The surface covered by the nanobody was largely helical, with flanking loops, and offered a mixture of greasy side chains, hydroxyl groups and charges. It belonged to a MarR family transcriptional regulator from Thermoprotei. Every structure and every verdict on binding described here came from computation, not from measurement.

Target sequence: MGDRRKQYPDLSDEEYKVLTYFMSNVSVGEILAVRELESIMGLKEPRRIIESLIEKGYIERGSGCYNLSRKKFPRS

Starting nanobody: QVQLQESGGGLVQAGGSLRLSCAVSGITQSDVDVYWYRQAPGKQRELVAIIEEPTEEIYADSAKGRFTISRDNTKNTVYLQMDNLKPEDTAVYYCNALDVYGPYWGQGTQVTVSS

Predicted complex (target, then binder):
């Protein structure tokens, strides 16, 4: 994943890890996402990292879920 | 064109084993991250295991000690070996591959574990 990492120089390593989680599975319920990021990906305070990605426009908040931004990652 | 094909699902008694396969075409699977997810009826799709480039393996708590993700580069295939299966492992299992162009999904394979 080294080459993809370089495409996001504005992201911390933790932010990049969260972004790739959502790149793989575009829409995830809030509770499940926080649990998986914390317990599987080993991230502390995953909600804070998700909010940073929302502020930067990579993630969008849905109804009870988080979504990969369709503006930054449009479907072909 | 990238395609992923899961296979190896089926009906198995609790305590049994299955090996799921994710056959990849159109890309070299060792160049990308491959994820296994599962989805039980009425539940959200949940992460089971990840194999990252080159060989880093990451597991959900529900999978640790029972499931093993691996690559076979000669067959361009990723496996999920599932041991000591429990009824709560019943689900459709999906693989996806994540490269710079985004995720590619397989169609899923059903795993049913009877007590």
């Amino acid at each position: 994943m080294g080459d993809r990492r370089k495409q996001y120089p504005d992201l911390s390593d933790e932010e990049y890890k969260v972004l790739t989680y959502f790149m793989s599975n575009v829409s995830v319920g809030e509770i499940l996402a926080v649990r998986e990021l914390e317990s599987i990906m080993g991230l502390k305070e995953p909600r804070r990292i998700i909010e940073s990605l929302i502020e930067k426009g990579y993630i969008e908040r849905g109804s009870g879920c988080y979504n990969l931004s369709r503006k930054k990652f449009p479907r072909s | 064109q990238v395609q992923l094909q899961e296979s190896g699902g089926g009906l198995v008694q609790a305590g049994g084993s299955l090996r799921l396969s994710c056959a990849v075409s159109g890309i070299t699977q060792s160049d990308v991250d491959v994820y296994w997810y599962r989805q039980a009826p009425g539940k959200q799709r949940e992460l089971v295991a990840i194999i990252e480039e080159p060989t880093e393996e990451i597991y959900a708590d529900s999978a640790k000690g029972r499931f093993t993700i691996s690559r076979d580069n000669t067959k361009n295939t990723v496996y999920l070996q599932m041991d000591n299966l429990k009824p709560e492992d019943t689900a459709v299992y999906y693989c996806n591959a994540l490269d710079v162009y985004g995720p590619y999904w397989g169609q899923g394979t059903q795993v049913t574990v009877s007590s």

With residues numbered sequentially along each chain, the starting model placed the binder's CDR3 against Arg4, Thr20, Met23 and Ser24 of the target. CDR2 and the neighbouring framework covered the target's Tyr21, Ile40 and Met41. A script chose the edits, all in the binder, and each trial was compared with the baseline, the best design up to that point.

The first trial combined Asp33Phe in CDR1 with Val100Gly in CDR3. Asp33 had no steady partner, while Val100 lay against the target's Arg4. Given these edits, the model expected greatly diminished binding. No reliable pose emerged, so the cause could only be guessed: a bulky ring may have crowded the interface, or glycine may have loosened the loop.

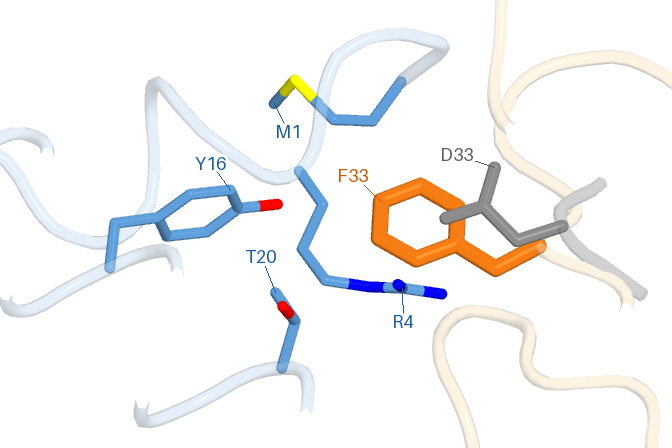
Asp33Phe near the target's Met1, Arg4, Tyr16 and Thr20, with the old side chain gray, the new one orange and target residues blue. Dashes in these pictures mark polar contacts in a single prediction; some don't hold up in repeat predictions, and the text doesn't count them.

The second trial paired Val34Met, at a CDR1 position without lasting target contact, with Pro103Gly, at a CDR3 residue resting on the target's Ser24. The predicted consequence was severely weakened binding. The complex could not be placed with confidence, leaving open whether the longer side chain or the more flexible backbone was responsible.

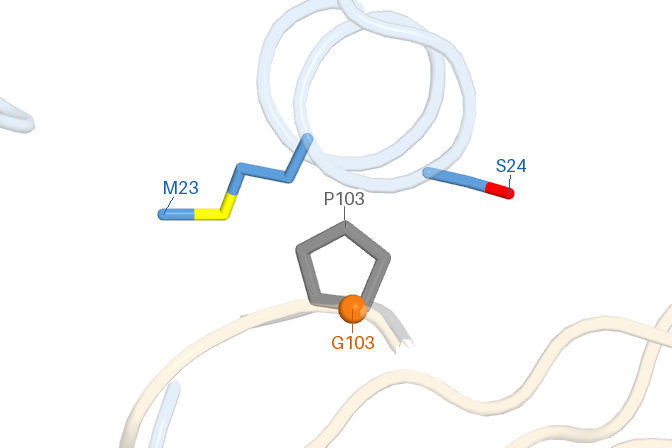
Pro103Gly, overlaid on the earlier pose, beside the target's Met23 and Ser24.

The third trial introduced Asp33Asn and, in CDR3, Tyr101Glu. Neither original residue touched the target consistently. Following these edits, the modelled complex showed badly impaired binding. It had no dependable geometry, and the earlier contacts offered no explanation, although trading an aromatic ring for a carboxylate was the more drastic change.

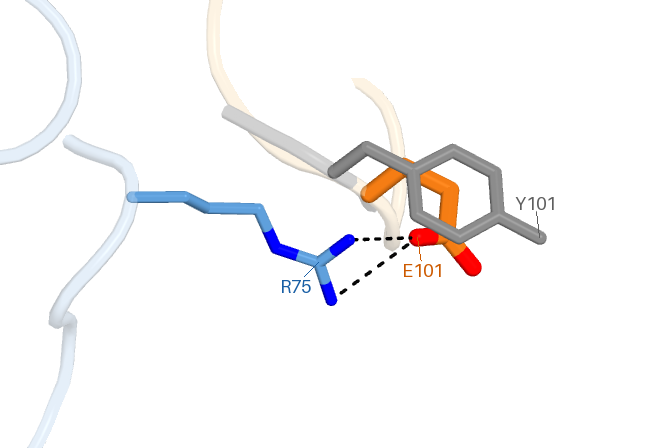
Tyr101Glu with the target's Arg75.

In the fourth trial, Asp33Gly accompanied Leu98Met. Asp33 lacked a regular partner, whereas Leu98 of CDR3 nestled among the target's Arg4, Thr20, Met23 and Ser24. Predicted affinity was heavily compromised, and no trustworthy pose remained. Methionine is hydrophobic too, but its unbranched chain may have fitted this site poorly; the glycine could also have contributed.

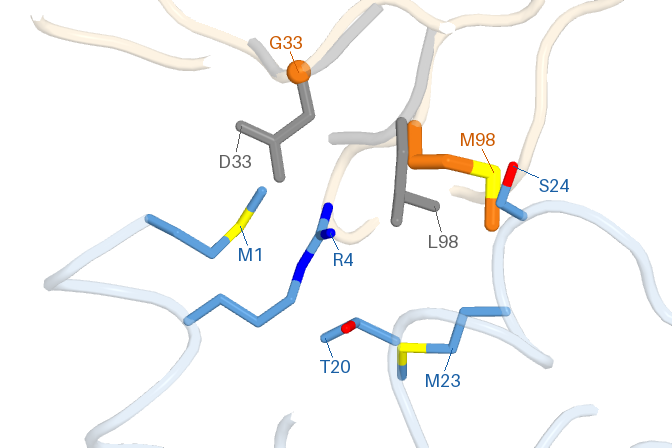
Leu98Met and Asp33Gly, overlaid on the earlier pose, with the target's Met1, Arg4, Thr20, Met23 and Ser24.

The fifth trial joined Glu53Asp to Leu98Ile. Glu53, in CDR2, hydrogen-bonded to the backbone of the target's Met1, and Leu98 occupied the site just described. With these edits, the binder was predicted to bind far less readily. The model found no convincing arrangement. Isoleucine branches closer to the backbone than leucine, which may have mattered in such close surroundings, while aspartate shortened the reach of position 53.

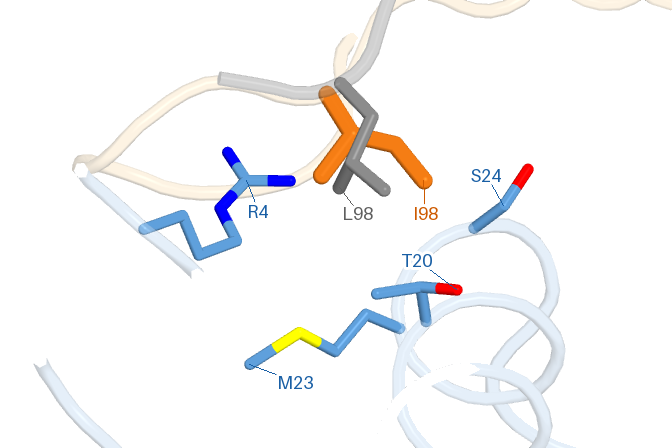
Leu98Ile, overlaid on the earlier pose, among the target's Arg4, Thr20, Met23 and Ser24.

The sixth trial took Glu53Asp with Val100Asn, altering the residues that met the target's Met1 backbone and Arg4, respectively. The substitutions enhanced predicted affinity, and both entered the baseline. Asp53 only grazed the target's Gly2, while Asn100 still lay against Arg4, where a polar amide may have suited the charged neighbour better than valine. Neither edit could be credited alone, but the tolerance of Asp53 pointed to Leu98Ile as the liability in the fifth trial.

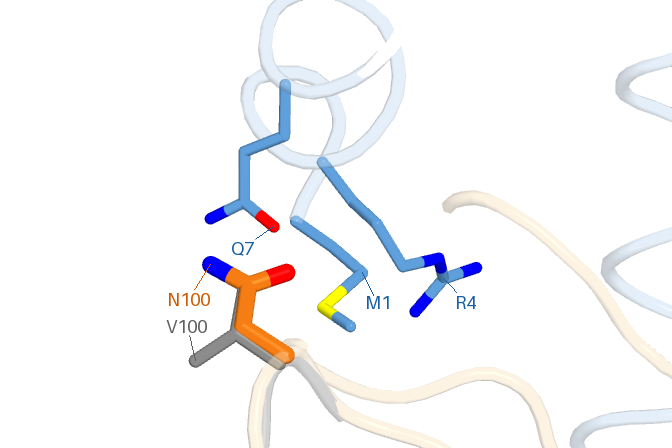
Val100Asn with the target's Met1, Arg4 and Gln7.

The seventh trial combined Asp31Val in CDR1 with Tyr59Thr in CDR2, whose original residues merely brushed the target's Met1 and Ile40, respectively. The model expected essentially unaltered binding, and the baseline stood. Both faint contacts vanished, suggesting that they contributed little. Elsewhere in the binder, Leu47 gained packing on the target's Tyr21, Leu98 lost it on Ser24, and Glu46 approached the like-charged Glu36.

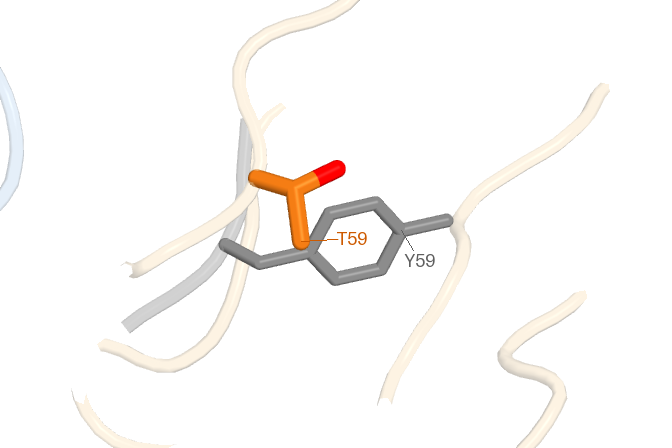
Tyr59Thr, with no target residue near enough to be drawn.

The eighth trial made Asn96Asp and Asp99Ser in CDR3. Asn96 hydrogen-bonded to both the backbone and the side chain of the target's Ser24, and the backbone of Asp99 bonded to Arg4. The computed consequence was much weaker binding, with no credible pose. An amide can donate hydrogen bonds whereas a carboxylate only accepts them, so Asp96 plausibly broke the pairing with Ser24. Losing a negative charge near Arg4 may have added to the cost.

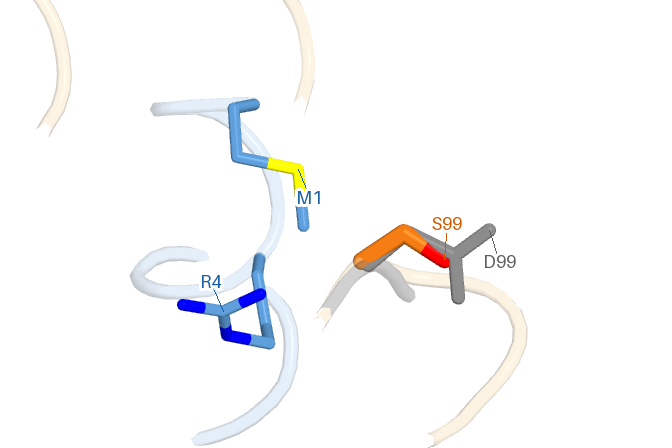
Asp99Ser, overlaid on the earlier pose, near the target's Met1 and Arg4.

In the ninth trial, Asn96Tyr and Leu98Arg replaced the hydrogen-bonding partner of the target's Ser24 and the leucine seated on Thr20 and Met23. Afterwards the modelled complex showed severely impaired binding. No pose could be assigned securely. Either edit offered a possible cause, since tyrosine was much larger than the amide it replaced and arginine brought positive charge toward the target's Arg4.

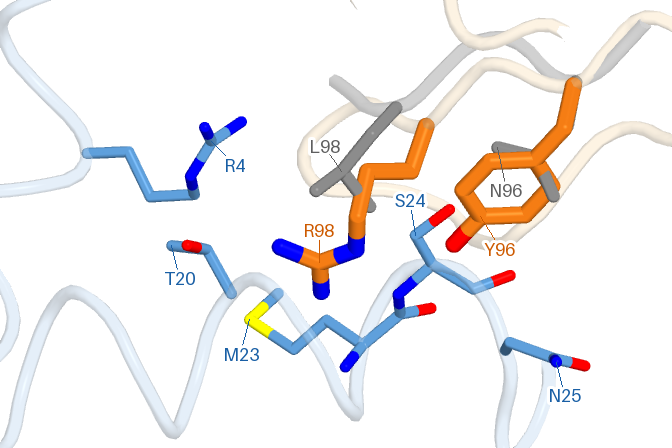
Leu98Arg and Asn96Tyr, overlaid on the earlier pose, with the target's Arg4, Thr20, Met23, Ser24 and Asn25.

The tenth trial applied Asn96Leu and Asp99Gly to the residues bonded to the target's Ser24 and Arg4. Predicted affinity fell steeply, and the placement of the binder became uncertain. Leucine resembles asparagine in size but has no hydrogen-bonding side chain, which suggested that shape alone was insufficient at position 96. Glycine may also have slackened the loop.

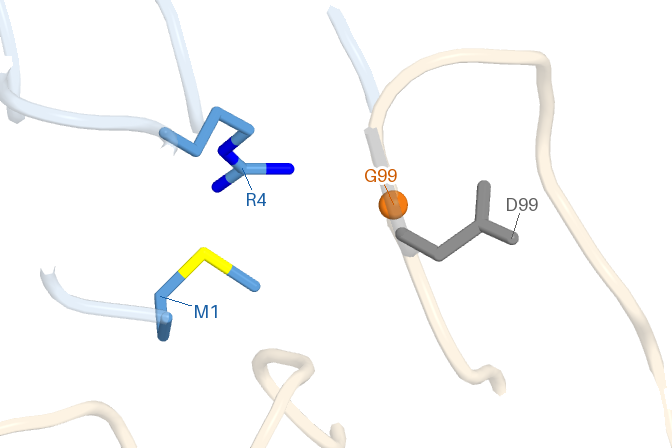
Asp99Gly with the target's Met1 and Arg4.

The eleventh trial paired Asp31Leu with Ile50Val. Asp31 skimmed the target's Met1, and Ile50 of CDR2 pressed against Met41. The edited binder was expected to bind much less readily. Leu31 stayed marginal and Val50 scarcely reached Met41, although the binder's Leu47 and Ile58 gained packing and its Glu56 formed a salt bridge with the target's Lys17. Looser hydrophobic packing at position 50 was a plausible cause, but the contacts did not fully explain so large a loss.

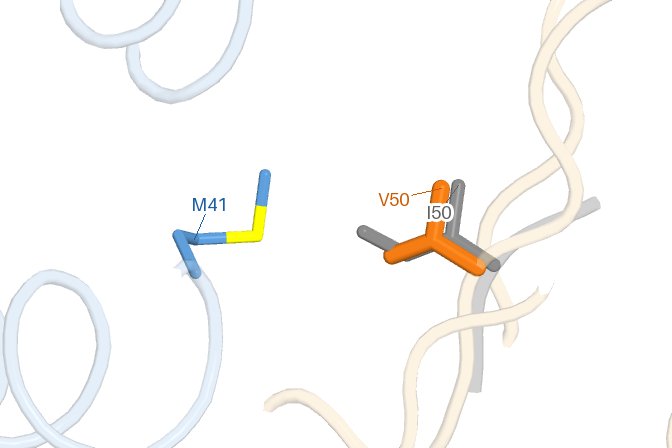
Ile50Val beside the target's Met41.

The twelfth trial brought together Val32Asn and Asp99Leu. Val32, in CDR1, lightly touched the target's Met1, while Asp99 held Arg4 through its backbone. The pair reduced predicted affinity. Asn32 had no steady contact, and Leu99 kept the backbone bond. The binder's Asp31 gained a hydrogen bond to the backbone of the target's Asp3, but Leu98 lost its packing on Ser24 and Asn100 on Arg4. Removing the acid may have unsettled CDR3 around the arginine.

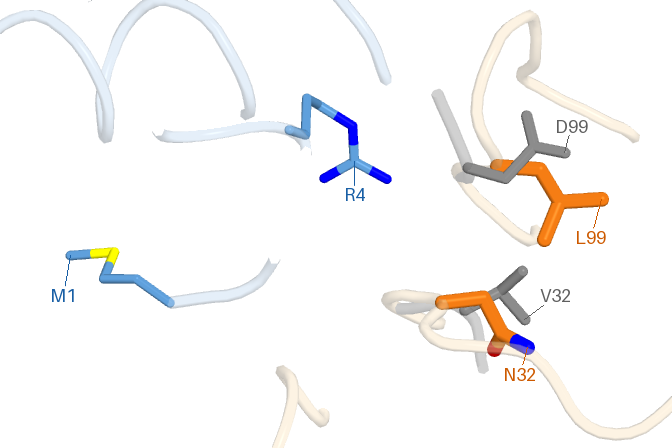
Asp99Leu and Val32Asn near the target's Met1 and Arg4.

The thirteenth trial exchanged two prolines through Pro54Asp and Pro103Gly. Pro54, in CDR2, had no persistent partner, and Pro103 rested on the target's Ser24. Given these edits, the model expected improved binding, and both were carried forward. Asp54 remained free of steady contact and Gly103 just brushed the target's Met23, so the contacts did not explain the gain; freer backbones may have let the loops settle. In hindsight, Val34Met became the likelier culprit in the second trial, though the baseline had since changed.

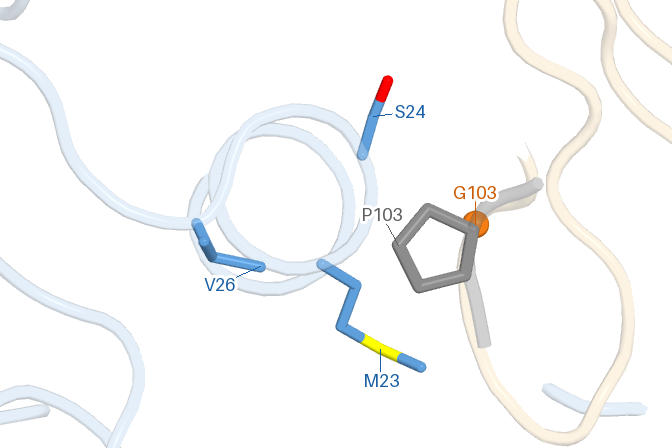
Pro103Gly with the target's Met23, Ser24 and Val26.

The fourteenth trial combined Glu52Tyr in CDR2 with Gly102Leu in CDR3. Glu52 made no regular contact, and Gly102 lay at the fringe of the target's Met23. The predicted consequence was strengthened binding, and this variant became the baseline. Tyr52 lay against the target's Lys17, whose long aliphatic stem can support a ring, while Leu102 grazed Arg75. The pose also shifted: the binder's Tyr35 gained hydrogen bonds to the target's Thr20 and Leu47 met Tyr21, as some other contacts lapsed. The benefit may therefore have come from the overall reseating.

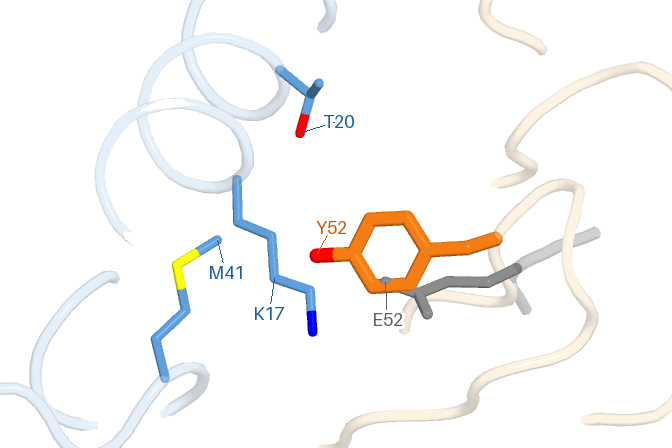
Glu52Tyr among the target's Lys17, Thr20 and Met41.

The fifteenth trial made Tyr52Phe and Asn100Asp. Tyr52 leaned on the target's Lys17, and the backbone of Asn100 hydrogen-bonded to Arg4. Following these edits, the modelled complex showed impaired binding. Phe52 only skirted Lys17 and Thr20, and Asp100 kept the backbone bond without adding a salt bridge. The binder's Leu98 regained packing on Ser24. The tyrosine hydroxyl may have helped position the ring, though its loss was not tested alone.

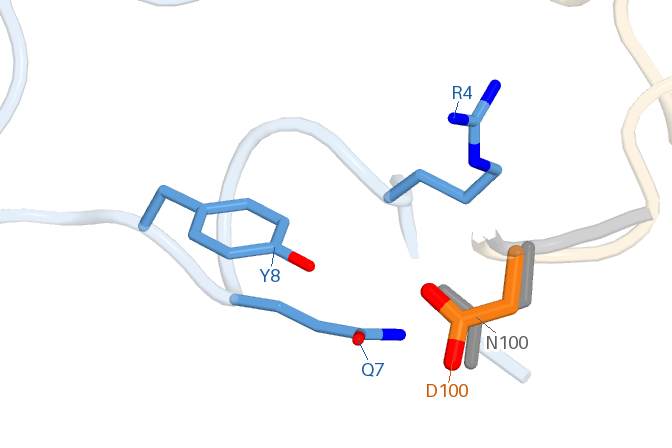
Asn100Asp with the target's Arg4, Gln7 and Tyr8.

In the sixteenth trial, Asp33Asn accompanied Ile58Gly. By then Asp33 formed a salt bridge with the target's Arg4, and Ile58 of CDR2 sat against Ile40. Predicted affinity improved, and both edits joined the baseline. Asn33 and Gly58 made only glancing contact with Thr20 and Ile40, respectively. The binder's Trp105 gained packing on the target's Asn25, but several hydrogen bonds disappeared, so the contacts did not account for the improvement. The tolerance of Asn33 cast suspicion on Tyr101Glu in the third trial.

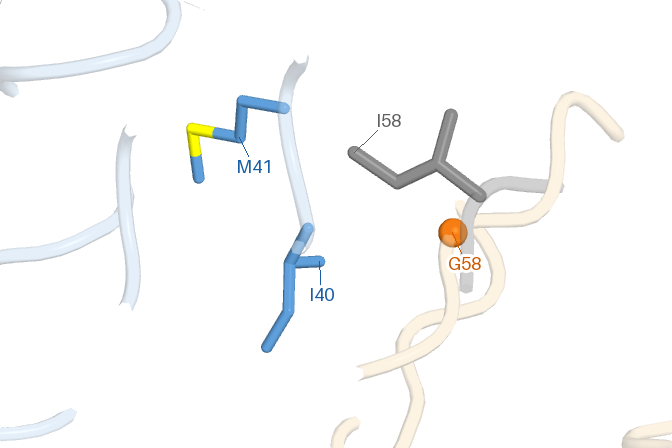
Ile58Gly beside the target's Ile40 and Met41.

The seventeenth trial paired Tyr52Arg with Gly103Ser. Tyr52 lay on the target's Lys17, and Gly103 was in slight contact with Met23 and Ser24. So edited, the binder was predicted to bind far less readily. No reliable pose survived. Arginine would have set a positive charge beside the lysine, a likely repulsion, and serine may have restricted the CDR3 backbone.

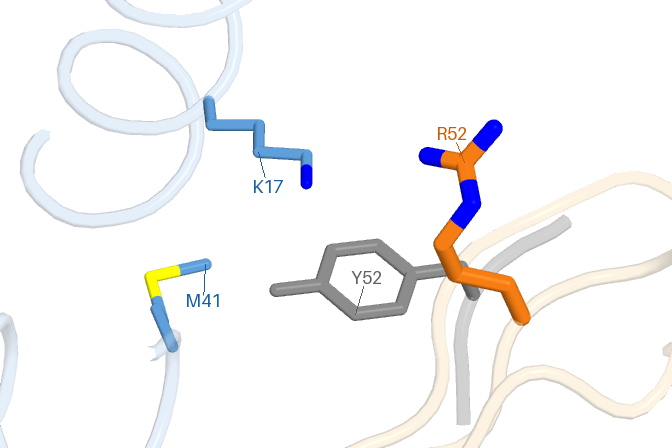
Tyr52Arg near the target's Lys17 and Met41.

The eighteenth trial combined Asn96Leu with Tyr101Phe. Asn96 still bonded to the target's Ser24, while Tyr101 now lay against Met23, Phe73 and Pro74 and hydrogen-bonded to the Pro74 backbone. These substitutions sharply reduced predicted affinity, and the model could not settle on a complex. Both removed hydrogen-bonding groups, and because Asn96Leu had featured in a similar loss before, the tyrosine hydroxyl's own contribution remained uncertain.

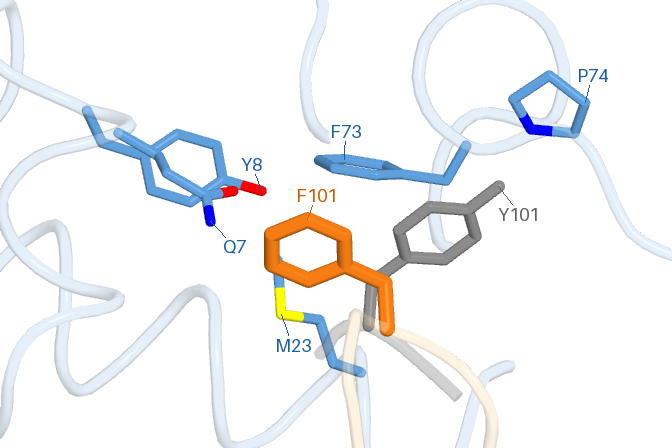
Tyr101Phe, overlaid on the earlier pose, with the target's Gln7, Tyr8, Met23, Phe73 and Pro74.

The nineteenth trial joined Val34Met to Leu98Val. Val34 had no steady target contact, and Leu98 covered the target's Thr20 and Met23. The model expected greatly diminished binding. Met34 likewise found no partner, and Val98 kept only Met23. Despite new contacts elsewhere, the binder's Tyr35 lost its hold on Thr20 and Ser24, and Tyr37 moved its hydrogen bond from Ser24 to Asn25. Valine may have fitted the site poorly, or methionine may have disturbed the nanobody from within.

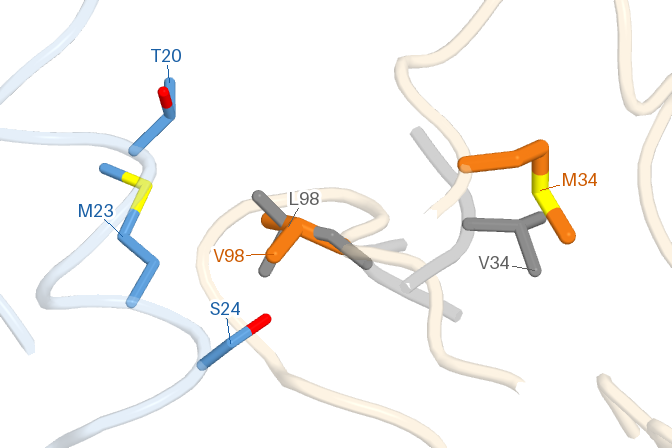
Leu98Val and Val34Met with the target's Thr20, Met23 and Ser24.

The best design overall was that of the sixteenth trial, carrying Asp33Asn, Glu52Tyr, Glu53Asp, Pro54Asp, Ile58Gly, Val100Asn, Gly102Leu and Pro103Gly. It was predicted to bind far better than the starting nanobody, and its interface was modelled with confidence.

Final nanobody: QVQLQESGGGLVQAGGSLRLSCAVSGITQSDVNVYWYRQAPGKQRELVAIIYDDTEEGYADSAKGRFTISRDNTKNTVYLQMDNLKPEDTAVYYCNALDNYLGYWGQGTQVTVSS

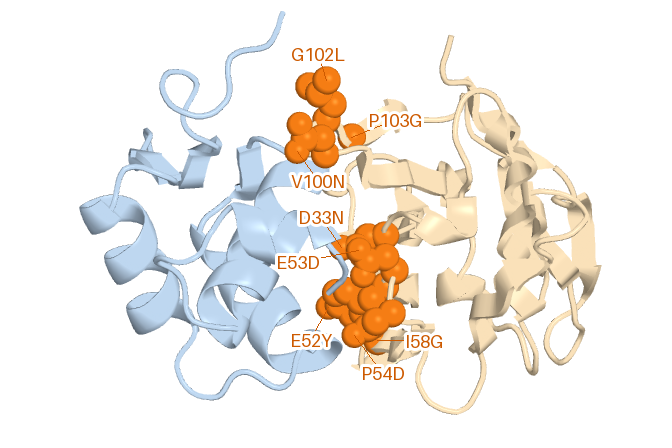
The whole final complex, with the target pale blue, the binder pale orange and side chains that differ from the start as orange spheres.

The predictions favored a binder centred on the target's Thr20, Met23 and Ser24. That patch was served by an amide at binder position 96, leucine at 98 and hydrogen-bonding tyrosines at 35 and 37. Around it, the binder's Leu47, Ile50 and Ala60 supplied hydrophobic cover for the target's Ile40, with Leu47 also on Tyr21, and Tyr101 lay across Met23, Phe73 and Pro74. Each of the target's basic residues was met by an acid and a neutral polar neighbour: Arg4 by Asp99 and Asn100, and Lys17 by Glu56 and Tyr52.

Because edits came in pairs, the cautions for single positions remained inferences. The predictions argued against replacing the binder's Asn96, Leu98, Asp99 or Tyr101, even with close relatives, and against shortening Ile50, enlarging Val34 or placing positive charge opposite the target's Lys17. They favored keeping that central chemistry intact while varying the loop positions around it.